# Side-chain replacements in a minibinder against a halobacterial DUF7344 protein

Target, a DUF7344 domain-containing protein from Halobacteria: MSDDGFRDSGDGNTSESPVPDSITRNQTVTEGLDIVCSLLASPRRRYLLYYLLSLDDAVGELDAAVNAVQAYEAAGNRTDNPPPRESLKIDLHHNHLPRLAETRNCAYDRRRGTIRFTPHPTLEELVEHTRYKELN

Starting design, an 81-residue minibinder: SSEIEKFLKEAEKNPKKAKELLDEFIKEQGLEYRSRLPRAVLRRVVKKYAKLANSKGKDDPETKETIENNKDLLKLFLDPN

This is the structural model for those sequences.
Amino acid sequence: MSDDGFRDSGDGNTSESPVPDSITRNQTVTEGLDIVCSLLASPRRRYLLYYLLSLDDAVGELDAAVNAVQAYEAAGNRTDNPPPRESLKIDLHHNHLPRLAETRNCAYDRRRGTIRFTPHPTLEELVEHTRYKELN
Amino acid sequence: SSEIEKFLKEAEKNPKKAKELLDEFIKEQGLEYRSRLPRAVLRRVVKKYAKLANSKGKDDPETKETIENNKDLLKLFLDPN
């Protein structure tokens, strides 16, 4: 379908990407910059990512993520009325973690509430940059 | 206001010159000496805006949102400290 059409122009074959097999097999999550920017546009999703980056073994839990994001929002937000913890938990569970999983930046086990953080290198590098600027 | 905000405002006024303005901005701000990825994000946003302005017009909602939806992120990446 997509013909890279390039050095090997003319391949109508849908499976014939000229990229190396390891890249294809790894599902090179070469997330376009558009996808990474959309993930980073949400302040709450950035805070979630900061929690995930802090994990020594890349394994986290929903309740710990909620606690961390709540703390980040309290420190960085000037509003006097933070949302209820349960509302934050619902938002992470139904919105932000599924979005990261859909883009293959994490594996989220909804039943166990466990998160394995597997960020694409481009996302990871840009999140480090926002973390430095946002958290000082 | 920040230099990136001033630049984005000028690029919005002149979509046809946005690439030229971007190259000048990158040079003036020394961004070629900074991390490649933030600079690539800036180029992608400006390119997308210029393409949409040309195909759909500056007043189309998608065109107007392209810079606005990314402005805060670009400031995080590119504003000095």

The site is mostly helical. One side includes the target's Asp34, Cys37, Leu40 and Arg46, and the other runs from its Thr122 past Leu126 and His129 to Lys133. The binder meets it with Leu37, Pro38, Val41 and Arg44 from helix 3, Leu73, Leu76 and Phe77 from helix 4, and Asp79 from the tail.

Every structure and binding effect here is computed, with nothing measured. Each variant is built on the best design so far and compared with it.

## The packing faces of helices 3 and 4

The first variant is L73A/L76W. Binder Leu73 rests on the target's Cys37 and Leu40, while Leu76 lies against the target's Arg46 and forms a backbone hydrogen bond to its Lys133. If this pair were adopted, binding would probably be severely compromised. No reliable pose emerges. Alanine may leave a gap and tryptophan may crowd its neighbors, but the two effects cannot be separated.

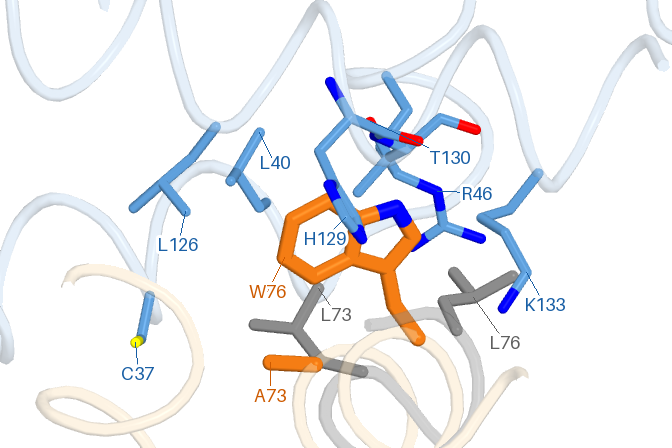
L73A/L76W laid onto the earlier pose near target Cys37, Leu40, Arg46 and Lys133, with old side chains gray, new ones orange and target residues blue. The close-ups each come from a single predicted structure, whose polar contacts are dashed; the discussion ignores those that don't recur across predictions.

L37F/P38Q changes the binder's Leu37, which touches target Thr122, Glu125 and Leu126, and its Pro38, which touches target Leu126 and His129. All told, this variant is predicted to bind much more weakly. The complex has no dependable arrangement, perhaps because both new side chains need more room.

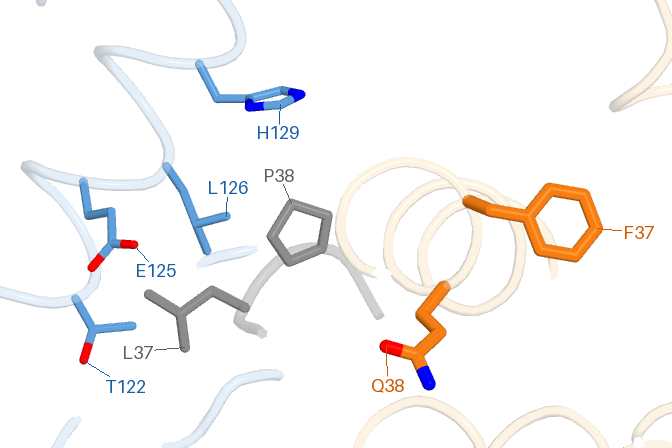
L37F/P38Q laid onto the earlier pose, with target Thr122, Glu125, Leu126 and His129.

P38H alone replaces that same proline beside target Leu126 and His129. It leaves the predicted hold on the target far looser, again without a trustworthy pose. Proline is compact and restrains the backbone, which often suits the first turn of a helix. Histidine and glutamine both give up those properties, a plausible cost here.

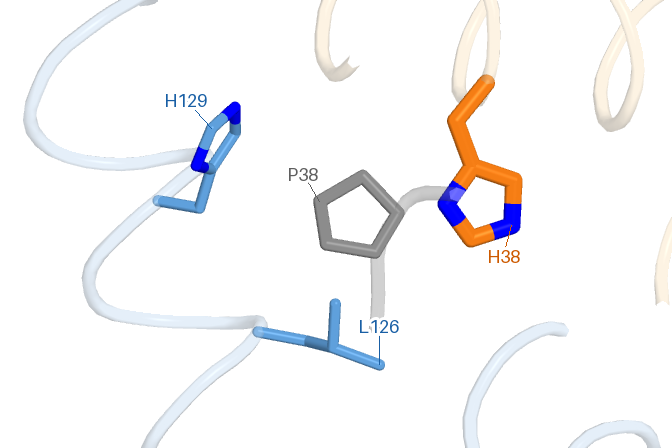
P38H laid onto the earlier pose, beside target Leu126 and His129.

L37F now appears by itself, at the binder position facing target Thr122, Glu125 and Leu126. If it goes ahead, the starting design is expected to remain much the better binder. The variant cannot be placed with confidence, so this replacement is enough to upset the model without P38Q. A broad, rigid ring may fit poorly in the space leucine occupies.

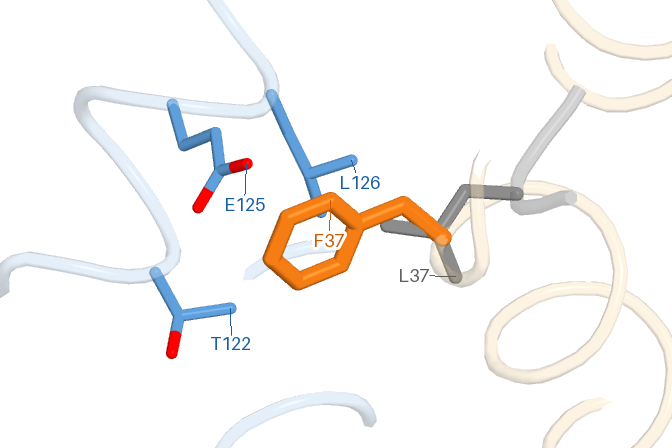
L37F with target Thr122, Glu125 and Leu126.

## The binder's C-terminal end and the center of the site

K75R/P80A involves binder Lys75, which has no lasting target contact, and Pro80, which only grazes target Lys133. The pair is predicted to be highly favorable for binding, and both replacements are carried forward.

Neither new residue holds a steady contact, but the pose shifts. The binder's Arg44 and Val45 now pack against target Cys37, while its Leu37 leaves target Glu125 and Leu126, and its Pro38 leaves His129. Removing a proline could relax the tail, and arginine could stabilize helix 4. The contacts do not settle the cause, and neither replacement can take the credit alone.

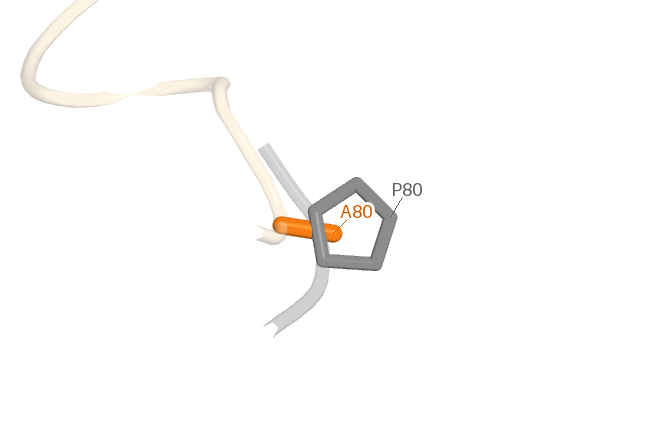
P80A with the old binder laid onto the new pose, and no target residue close enough to be drawn.

V41F replaces a helix 3 valine that, in the shifted pose, touches only target Cys37. Once it is made, the computed interaction is strengthened, and Phe41 joins the best design so far.

The ring reaches the target's Leu33, Val36, Cys37, Leu40 and Leu126. These form a largely nonpolar patch spanning both sides of the site, which valine was probably too short to cover. Elsewhere, binder Tyr33 meets target His129, Ser35 hydrogen-bonds to target Glu125, and Leu37 settles on target Thr122. The binder's Pro38 and Arg44 lose their packing on target Leu126 and Cys37, respectively.

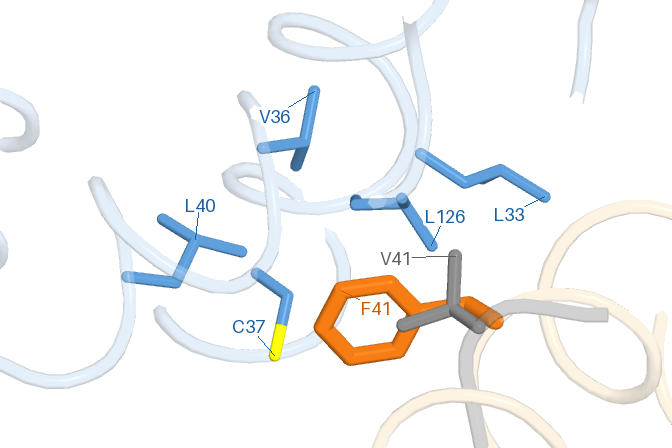
V41F with the old binder laid onto the new pose, among target Leu33, Val36, Cys37, Leu40 and Leu126.

D72E lengthens an acidic helix 4 residue that makes no consistent contact with the target. With this replacement, binding would probably be improved, so it is kept. Glu72 ends up near target Glu134, a like charge, which does not explain the gain. Glutamate generally suits a helix better than aspartate, so the benefit may arise within the binder.

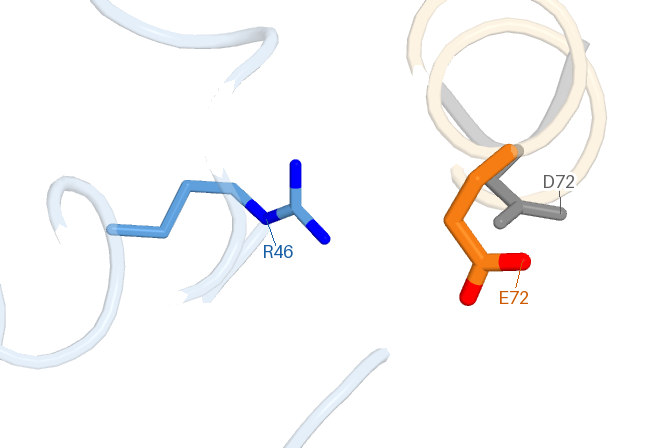
D72E shown with target Arg46.

## The arginines in and beside helix 3

R43Q removes the charge from binder Arg43, which has no steady partner on the target. All told, the modelled variant binds far more weakly. It yields no convincing pose, and no lost contact accounts for that. The arginine might support the binder's own fold or its overall electrostatics.

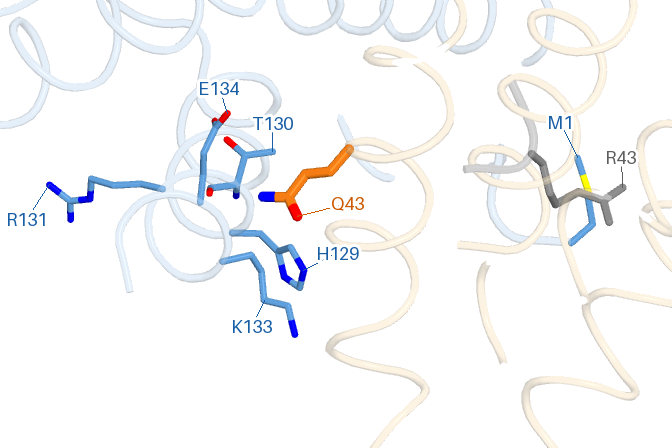
R43Q laid onto the earlier pose, with target residues including His129, Thr130, Lys133 and Glu134.

R36Q makes the same exchange at binder Arg36, which just brushes Phe6 in a target loop. It leaves the expected grip much looser, and the binder's placement becomes uncertain. So slight a contact hardly explains the loss. The target is acidic overall, so positive charge may help at a distance.

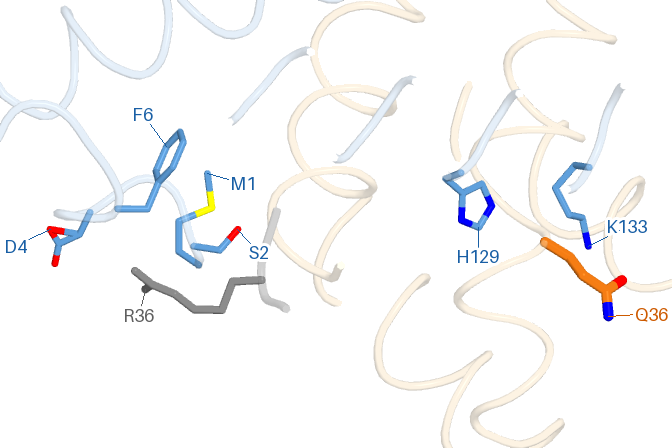
R36Q laid onto the earlier pose, near target Met1, Asp4, Phe6 and Lys133.

## The patch around target Leu40

L73M alters the helix 4 leucine that now sits on target Leu40 and Ala41. If it goes ahead, the best design so far is predicted to stay the better binder. Methionine touches the same two residues, so the difference probably lies in the quality of the fit. Its flexible, unbranched chain may pack less snugly than leucine.

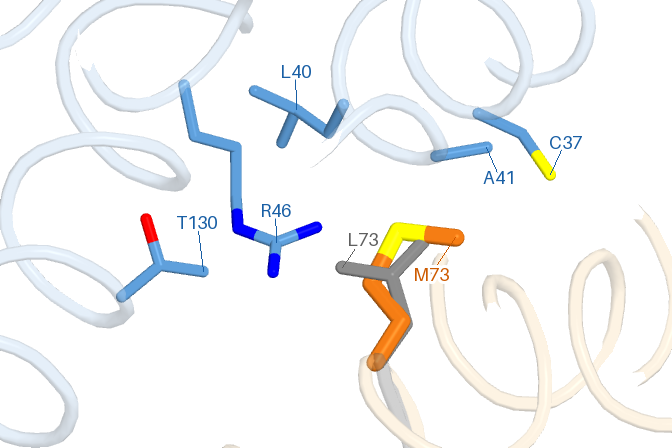
L73M with target Cys37, Leu40, Ala41, Arg46 and Thr130.

F41L/R43M combines two helix 3 positions: Phe41, which covers target Leu33, Val36, Cys37, Leu40 and Leu126, and Arg43, which has no regular contact. The combination is computed to be strongly unfavorable for binding. The binder adopts a different pose, in which Leu41 has no steady contact and Met43 lies on target Thr130 and Lys133. Losing the ring is a likely contributor, but replacing Arg43 has already been costly alone, so either could be responsible.

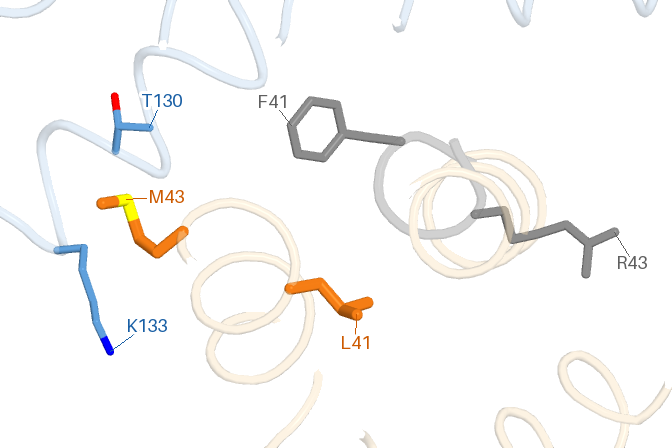
F41L/R43M with the old binder laid onto the new pose, beside target Thr130 and Lys133.

N69D/L73F changes binder Asn69, which touches target Ala41, and Leu73, which touches target Leu40 and Ala41. Once both are made, the predicted interaction is badly undermined. Asp69 still meets Ala41, whereas Phe73 keeps Leu40 and trades Ala41 for the target's Arg46 and Thr130. Binder Leu37 also loses target Thr122. The ring may push the binder out of place, or the new charge may be unwelcome against a nonpolar residue.

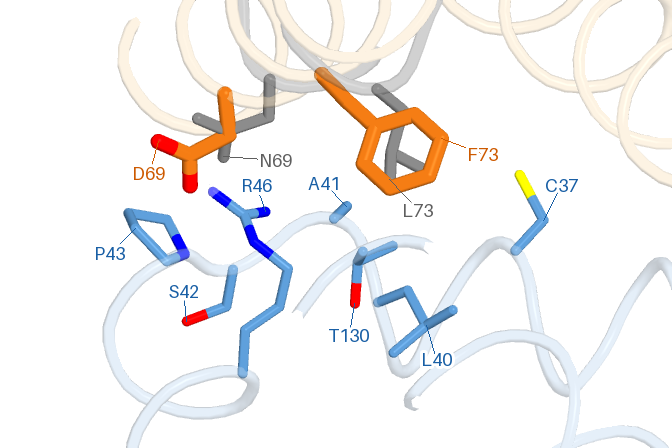
N69D/L73F with target residues including Leu40, Ala41, Arg46 and Thr130.

## The rim of the site

D79E/A80T edits the binder's tail, where Asp79 forms a backbone hydrogen bond to target Lys133 and Ala80 lightly touches the same residue. If these replacements were made, binding would probably suffer greatly. No well-defined pose results. A backbone bond need not depend on the side chain, so a change in tail shape is a possible cause, from either replacement.

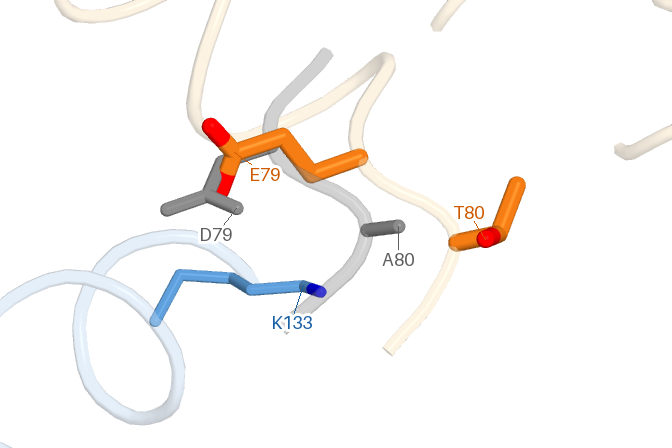
D79E/A80T beside target Lys133.

Y33F/R44I affects binder Tyr33, which rests on target His129, and Arg44, which lies along target Thr30 and Leu33 and forms a salt bridge with Asp34. All told, the variant is expected to bind far less tightly, and it has no credible pose. Isoleucine cannot make the salt bridge, which is the most obvious suspect, though the missing tyrosine hydroxyl could matter too.

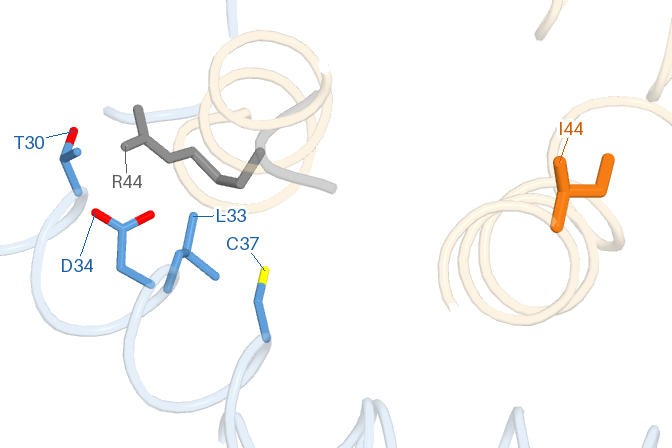
R44I laid onto the earlier pose, with target Thr30, Leu33, Asp34 and Cys37.

R43H returns to the binder arginine that lacks a steady target contact. It leaves the modelled hold much looser, with the binding geometry unresolved. Glutamine, methionine and histidine all lack arginine's dependable positive charge, and every variant carrying one here fares poorly. That fits a role for the charge without demonstrating it.

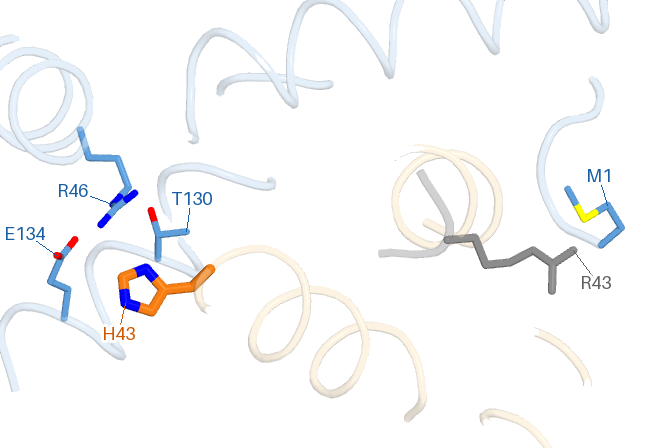
R43H laid onto the earlier pose, with target Met1, Arg46, Thr130 and Glu134.

R36F puts an aromatic ring in place of the binder arginine that skims target Phe6. If it goes ahead, the best design so far is predicted to remain far ahead. No firm pose appears, so there is no sign of useful ring stacking. Since polar and aromatic replacements both fare badly, arginine's charge or reach may be what counts.

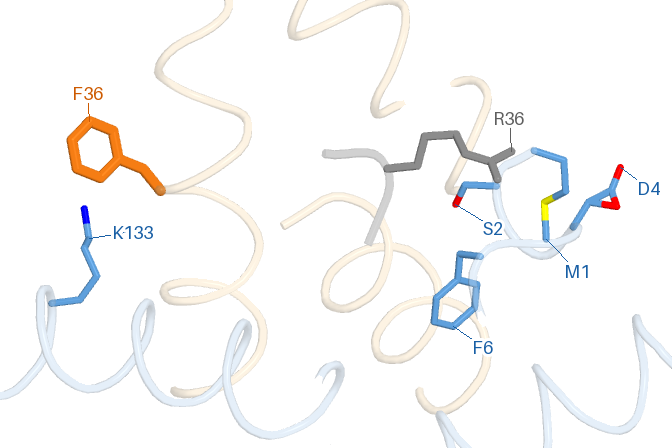
R36F laid onto the earlier pose, near target Met1, Asp4, Phe6 and Lys133.

L37Q/N81K changes binder Leu37, by now back on target Thr122, Glu125 and Leu126, and Asn81, which has a backbone hydrogen bond to target Lys133. The pair is predicted to be roughly neutral for binding and is not kept. Gln37 touches only Glu125, binder Pro38 regains target Leu126, and Lys81 retains the backbone bond. Position 37 may tolerate a slim polar chain better than a ring, although Phe37 was tried in the starting design and the two replacements here could offset each other.

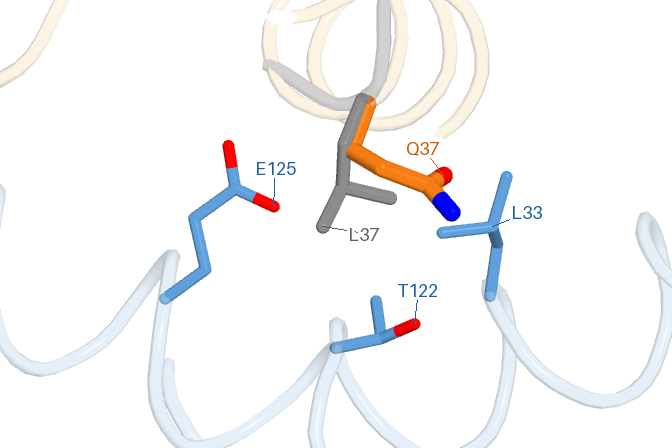
L37Q with the old binder laid onto the new pose, near target Leu33, Thr122 and Glu125.

## The whole interface

The best design overall carries V41F/D72E/K75R/P80A. It is predicted to bind far better than the starting design, with a confidently modelled interface.

Final sequence: SSEIEKFLKEAEKNPKKAKELLDEFIKEQGLEYRSRLPRAFLRRVVKKYAKLANSKGKDDPETKETIENNKELLRLFLDAN

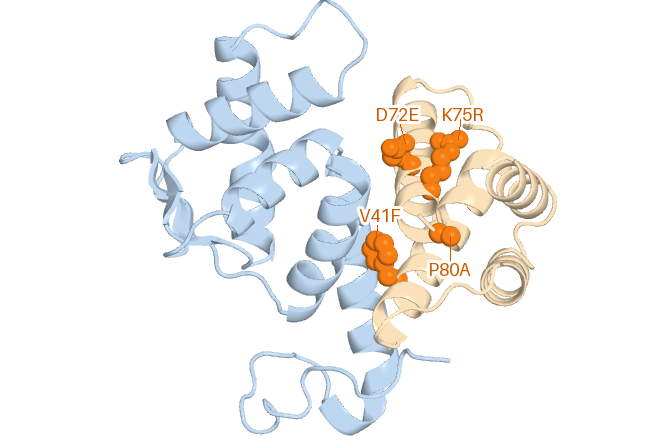
The final complex, with the target pale blue, the binder pale orange and side chains that differ from the start as orange spheres.

The predictions favor a nonpolar center, with phenylalanine at binder position 41 covering the target's Leu33, Val36, Cys37, Leu40 and Leu126. Next to it they prefer leucine at 73, against target Leu40 and Ala41. Binder Leu76 and Phe77 extend the packing toward target Thr130, though neither is tested alone.

Around that center, the favored design has binder Arg44 paired with target Asp34, Tyr33 on target His129, Ser35 bonded to target Glu125, and a tail making backbone hydrogen bonds to target Lys133. The models also favor Glu72, the Arg75 and Ala80 pair, and the retention of Arg36 and Arg43 in the binder, although direct contacts explain none of these preferences.

They argue against removing those arginines or treating aromatic bulk as a general remedy. A ring helps at binder position 41, where a nonpolar patch is available, while every variant adding one at 36, 37, 38, 73 or 76 is predicted to bind much more weakly.